The target is LYR motif-containing protein 4 from Bos taurus, and the binder is a 73-residue helical minibinder.

Target sequence: MAASSRAQVLDLYRAMLRESKRFGAYNYRTYAIRRIRDAFRENKNVKDPVEIQALVNKAKRDLGIIRRQVHIGQMYSTDKLVIENQEKPRA

Starting binder: PVTMRDLKQMKADFDTAVDAGDKKAALRVYRQYIRAGNILAPVLEKLDDDDNQKEIFELNVQINDRLAALMNQ

Predicted complex (target, then binder):
């Protein structure tokens, strides 16, 4: 369980960055990316296994929040019908 | 020009529409809010105004969550 928790935090931050680039709203995208980068820098020196596990748990929650926020924005923030882009979420 | 006060008023108007259960009005105000935020966000970045950038992010999460809840009824 404790093994590779540091690698898991890094993977979660990378996933958060990848998802945040999908925000359609500039204020979401730019601020979210900065917050994630700042969190990465501030937490890269954390060595206590208990603190690292707390970071994993928080990063999992934050990634879920980001994915939900991206999805909501894609569904509702603009109502453009673009014929060339037909891969819309169904639900 | 768009200000933080404008965004907060739009959030309040959105909340009023959600409280009334008015999906069309809520969505219309939501889109106005997002558009206004997109105009203001580059300005706040240029000014290095971290406090207001943080507040917009927090307001955005609140407004998205309420919209999704309303639309799923």
């Amino acid at each position: 369980m404790a093994a590779s928790s540091r690698a898991q935090v890094l993977d979660l931050y990378r996933a958060m960055l990848r998802e945040s680039k999908r925000f359609g709203a500039y204020n979401y995208r730019t601020y979210a990316i900065r917050r994630i980068r700042d969190a990465f820098r501030e937490n890269k020196n954390v060595k206590d296994p208990v603190e690292i596990q707390a970071l994993v748990n928080k990063a999992k929650r934050d990634l879920g929040i980001i994915r939900r926020q991206v999805h909501i924005g894609q569904m509702y923030s603009t109502d453009k019908l673009v014929i060339e882009n037909q891969e819309k979420p169904r639900a | 020009p768009v200000t933080m006060r404008d965004l907060k008023q739009m959030k309040a108007d959105f909340d009023t529409a959600v409280d009334a259960g008015d999906k069309k009005a809520a969505l219309r105000v939501y889109r106005q809010y997002i558009r206004a935020g997109n105009i203001l966000a580059p300005v706040l970045e240029k000014l290095d105004d971290d406090d207001n950038q943080k507040e917009i992010f927090e307001l955005n999460v609140q407004i998205n969550d309420r919209l999704a809840a309303l639309m799923n009824q």

The site spans two stretches of the target. One runs from Ala25 to Arg34 and displays Tyr26, Tyr28 and Tyr31; the other presents Arg68, Gln69, Ile72 and Tyr76. The binder covers both with its second and third helices. All structures and binding outcomes here are computed, and none has been measured.

Each step modifies the reference, meaning the best design so far, which is initially the starting binder.

## Step 1: G37A, N38D

The binder is altered by G37A and N38D, and its predicted grip stays about the same. Binder Asp38 keeps asparagine's hydrogen bond to the backbone of target Tyr26, as a similarly shaped side chain might, while the new alanine makes no steady contact. Neither edit is kept.

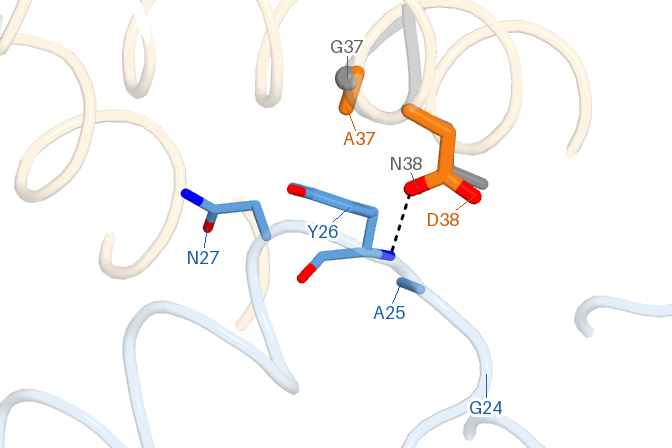
N38D and G37A beside target Gly24 to Asn27, with old side chains gray, new ones orange and target residues blue. Here and below, any dashes link polar atoms that lie close in one sampled model; some don't hold up in repeat predictions, and the text doesn't count them.

## Step 2: G37R, V61S

G37R with V61S leaves the modelled hold looser. Binder position 61 trades packing on target Gln69 for a hydrogen bond to target Tyr28, and the arginine only grazes target Ala25. Hydrogen bonds to the target backbone at Tyr26 and Tyr76 disappear, which may explain the loss. The reference stands.

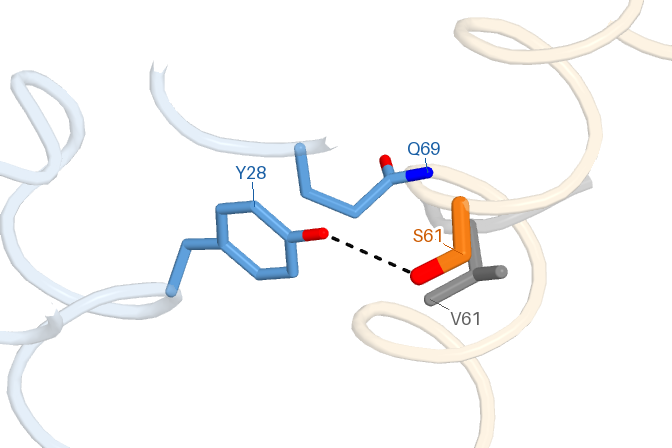
V61S with target Tyr28 and Gln69.

## Step 3: N64M

In the N64M variant, predicted binding is far weaker. Binder Asn64 hydrogen-bonds to target Tyr28 and Gln69, whereas methionine only packs. The pose shifts, and binder Asp50 loses its salt bridge to target Arg34, suggesting that the asparagine helps position the whole binder. The edit is dropped.

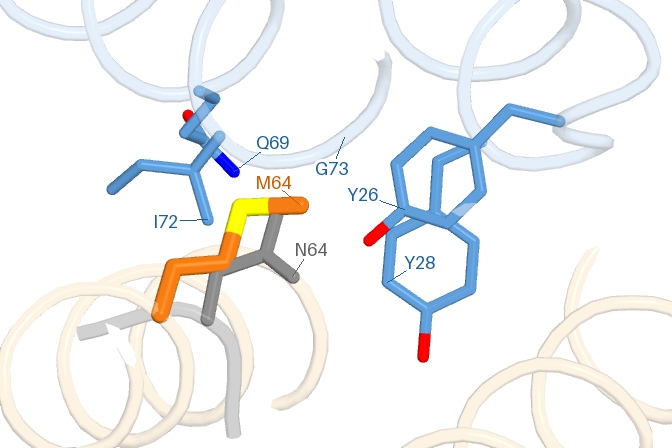
N64M among target Tyr26, Tyr28, Gln69 and Ile72.

## Step 4: Y30F

Y30F is predicted to lower affinity. The binder's ring still lies against target Tyr76 and Ser77, though binder Val61 loses touch with target Gln69. The contacts do not show why the hydroxyl matters. Tyrosine stays.

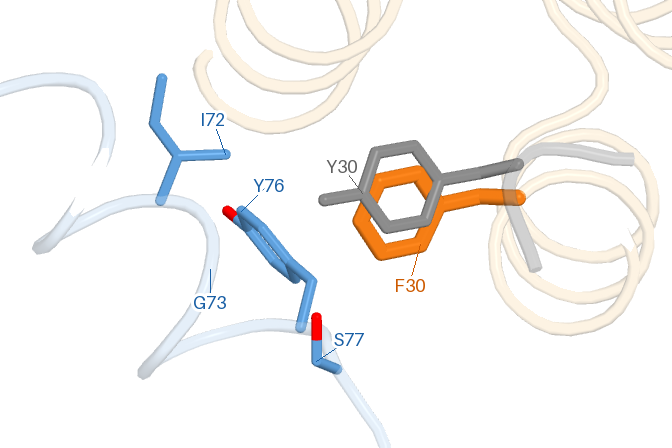
Y30F against target Tyr76 and Ser77.

## Step 5: N60E, M71L

For N60E with M71L, the computed outlook is negative. Binder Glu60 still engages target Tyr28, and binder Leu71 still meets target Tyr76, but packing on target Tyr31 and Gln69 thins elsewhere. A longer, charged residue at binder position 60 may fit poorly, although neither edit is isolated. Both are discarded.

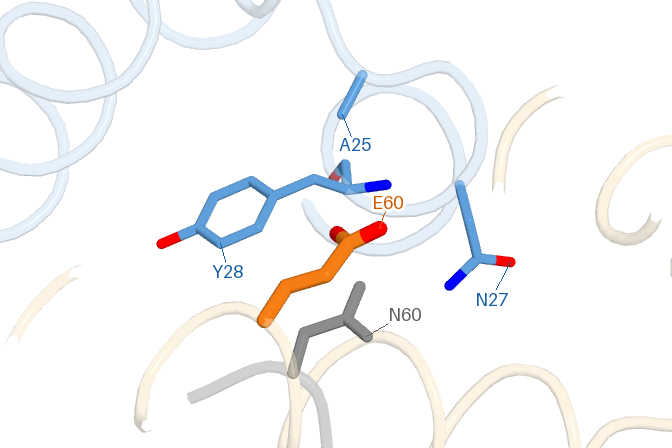
N60E near target Asn27 and Tyr28.

## Step 6: N38L, A41P, E45S, Q53E

The binder takes N38L, A41P, E45S and Q53E, and its predicted grip loosens greatly. The original residues contact target Ala25, Tyr26, Asn27, Thr30 and Tyr31; the variant cannot be placed reliably, so its contacts are unknown. Proline's tendency to break helices is one plausible cause. The reference is unchanged.

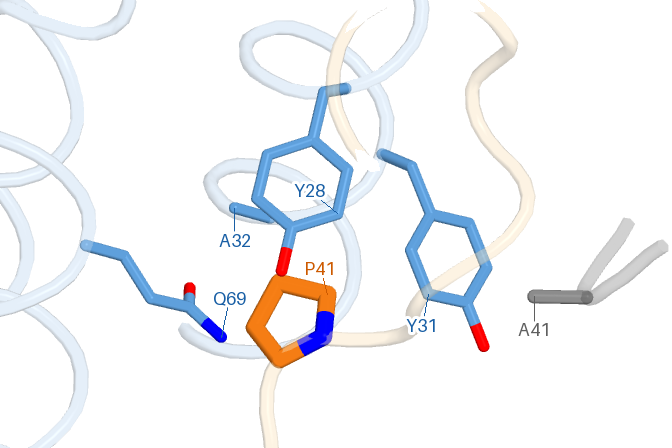
A41P, with the old binder laid onto the new pose, near target Tyr28, Tyr31 and Gln69.

## Step 7: Y30I, I34S

Y30I and I34S leave the modelled hold far looser. Binder position 30 moves from target Tyr76 and Ser77 to Thr78, and the serine meets target Leu81. Binder Leu27 and Arg31 also release target Tyr76, so the smaller side chains may fail to support this end of the interface. Neither is retained.

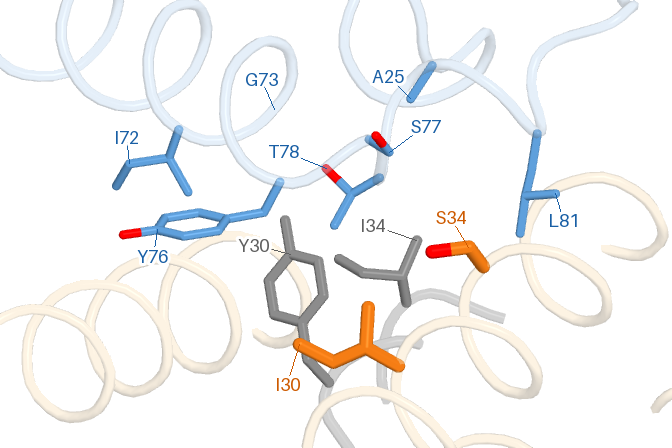
Y30I and I34S with target Tyr76, Ser77, Thr78 and Leu81.

## Step 8: G37A, N60Q

With G37A and N60Q, predicted binding is about as strong as in the reference. Binder Gln60 still packs against target Tyr28 but loses the backbone hydrogen bond, perhaps offset by a new one from binder Arg31 to target Thr78. The alanine merely brushes target Asn27. The reference stands.

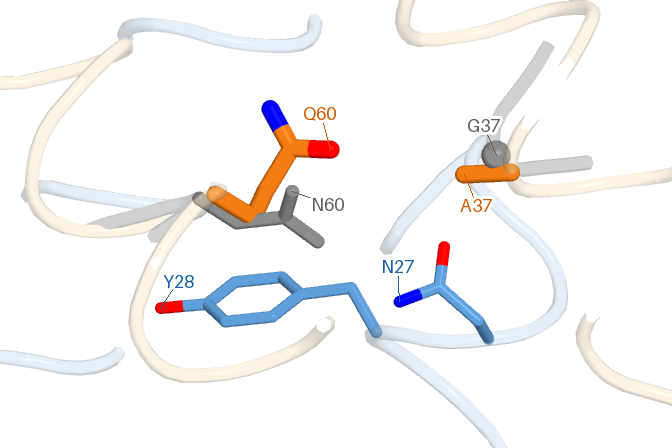
N60Q and G37A beside target Asn27 and Tyr28.

## Step 9: Y30R, G37A, A41Y, N60G

The combination of Y30R, G37A, A41Y and N60G is predicted to raise affinity greatly. Where binder Ala41 reaches only target Asn27, tyrosine spreads across target Tyr26, Asn27, Thr30 and Tyr31. Binder Arg30 replaces ring packing with a hydrogen bond to the backbone of target Tyr76, taking over from binder Arg31. Binder Gly60 keeps the backbone bond to target Tyr28, and binder Ala37 remains marginal.

The broad aromatic contact is a tempting explanation, but no edit is tested alone. All four enter the new reference.

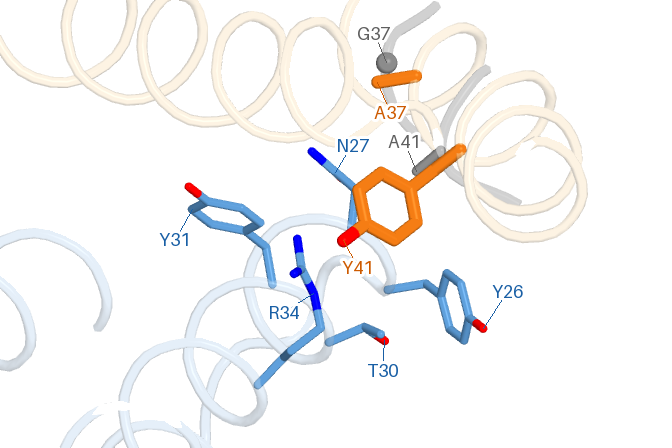
A41Y and G37A with target Tyr26, Asn27, Thr30 and Tyr31.

## Step 10: A68S

The computed outlook for A68S is neutral. Serine rests on target Ile72 as alanine does, suggesting that either small side chain fits. Alanine stays.

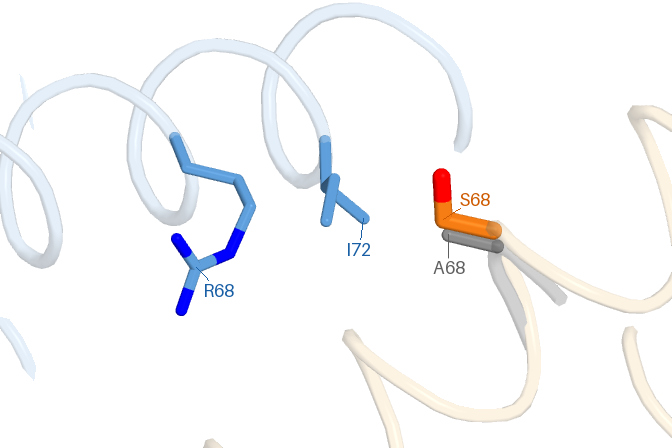
A68S beside target Arg68 and Ile72.

## Step 11: R30N, Y41N, N64M, L67M

The binder is altered by R30N, Y41N, N64M and L67M, and its predicted grip loosens sharply. Binder Asn41 gives up the ring's broad packing, and binder Met64 loses the hydrogen bond to target Gln69, echoing step 3. These are the likelier causes, since the other two edited residues still contact target Tyr76. None is carried forward.

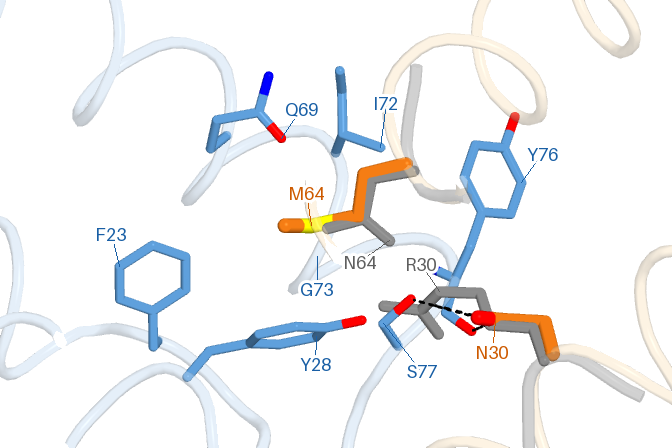
N64M and R30N with target Tyr28, Gln69, Tyr76 and Ser77.

## Step 12: R31A, P42R

R31A with P42R leaves the modelled hold slightly tighter. Binder Ala31 largely withdraws from target Thr78, while binder Arg42 lies against target Tyr26 as proline does. Binder Tyr41 gains a hydrogen bond to the backbone of target Tyr31, possibly because removing the neighboring proline relaxes the helix. This variant becomes the reference.

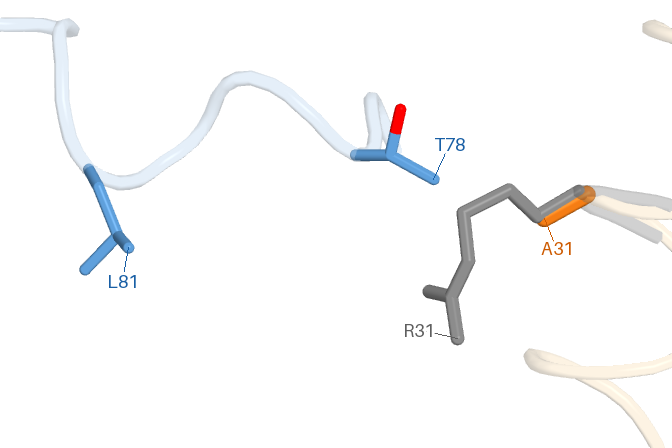
R31A near target Thr78 and Leu81.

## Step 13: D65A

In the D65A variant, predicted binding is weaker. Binder Asp65 forms a salt bridge with target Arg68 and a hydrogen bond with target Gln69, and alanine supplies neither. Extra contacts elsewhere apparently fail to compensate, so aspartate stays.

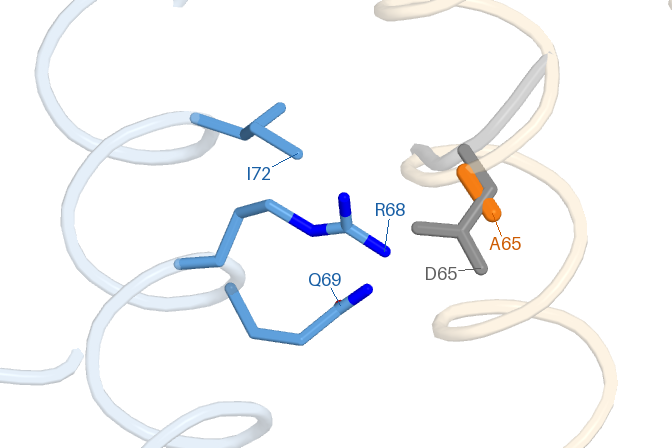
D65A facing target Arg68 and Gln69.

## Step 14: Y41F, V61F

Y41F with V61F is predicted to preserve affinity. Binder Phe41 keeps all of tyrosine's packing partners but loses its hydrogen bond. Binder Phe61 reaches beyond target Gln69 to Phe23, Tyr28 and Ile65. Either the hydroxyl matters little or the added packing offsets its loss. The reference is unchanged.

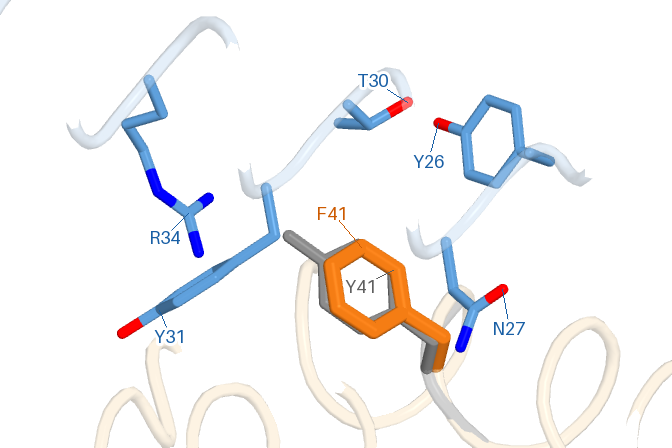
Y41F against target Tyr26, Asn27, Thr30 and Tyr31.

## Step 15: N38D

For N38D, the computed outlook is slightly positive. Binder Asn38 hydrogen-bonds to the backbone of target Asn27; aspartate also bonds to that residue's side chain and the backbone of target Tyr26. A carboxylate, accepting hydrogen bonds through both oxygens, plausibly suits these donors. The tie in step 1 suggests that the benefit depends on its surroundings. The edit joins the reference.

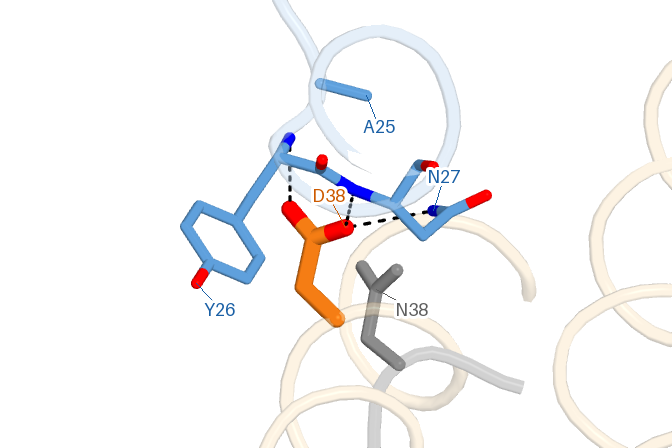
N38D beside target Ala25, Tyr26 and Asn27.

## Step 16: A20N, D38N, R42K, E58S

The binder takes A20N, D38N, R42K and E58S, and its predicted grip is essentially unchanged. Binder Asn38 surrenders aspartate's extra hydrogen bonds, lysine keeps the contact with target Tyr26, and binder positions 20 and 58 have no steady target partner. Aspartate's advantage may be too small to show among other edits. The reference stands.

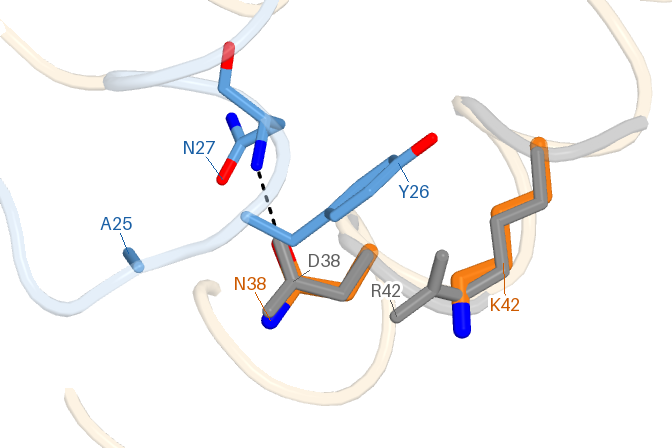
D38N and R42K near target Tyr26 and Asn27.

## Step 17: Q53E, F57V

Q53E and F57V leave the modelled hold about as it is. Binder Glu53 turns a hydrogen bond with target Arg34 into a salt bridge but stops packing on target Tyr31. Binder Val57, though smaller, still reaches target Tyr28 and Tyr31. Neither edit is adopted.

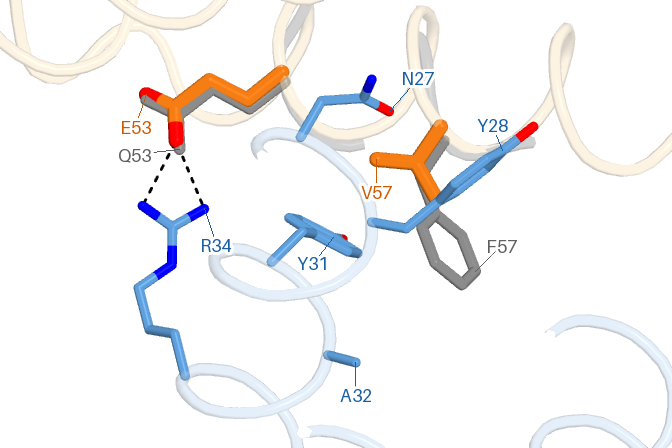
F57V and Q53E with target Tyr28, Tyr31 and Arg34.

## The resulting design

The best design comes from step 15 and carries Y30R, R31A, G37A, N38D, A41Y, P42R and N60G. It is predicted to bind far better than the start, with a confidently modelled interface.

Final binder: PVTMRDLKQMKADFDTAVDAGDKKAALRVRAQYIRAADILYRVLEKLDDDDNQKEIFELGVQINDRLAALMNQ

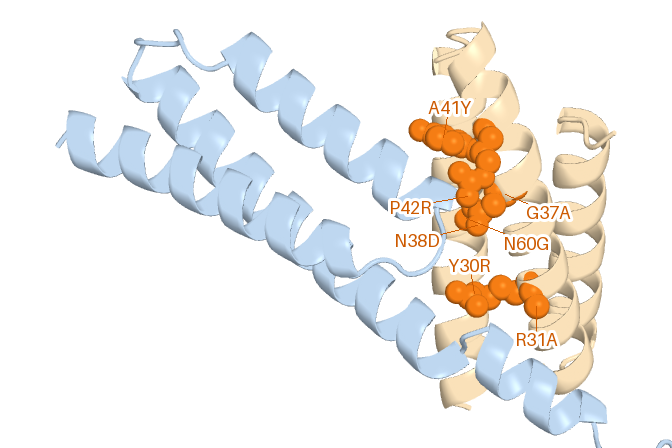
The final complex, with the target pale blue, the binder pale orange and side chains that differ from the start as orange spheres.

## What this target wants

On the binder's second helix, the predictions favor an aromatic ring at position 41, covering target Tyr26, Asn27, Thr30 and Tyr31, although the evidence comes from combined edits. They also favor hydrogen bonds to the target backbone: from binder Arg30 to target Tyr76, and from binder Asp38, or nearly as well asparagine, around target Asn27.

On the third helix, single edits support binder Asn64, bonding to target Tyr28 and Gln69, and binder Asp65, paired with target Arg68. Binder Asp50 pairs with target Arg34, and binder Leu27, Leu67 and Met71 surround target Tyr76, though none is tested alone. Glycine suffices at binder position 60, alanine or serine fits 68, and 57 and 61 appear to accept hydrophobic residues of different sizes.

The predictions disfavor methionine at binder position 64, alanine at 65 and phenylalanine at 30. With less certainty, because other edits accompany them, they also argue against proline or asparagine at 41, isoleucine at 30, serine at 34 or 61, arginine at 37 and glutamate at 60.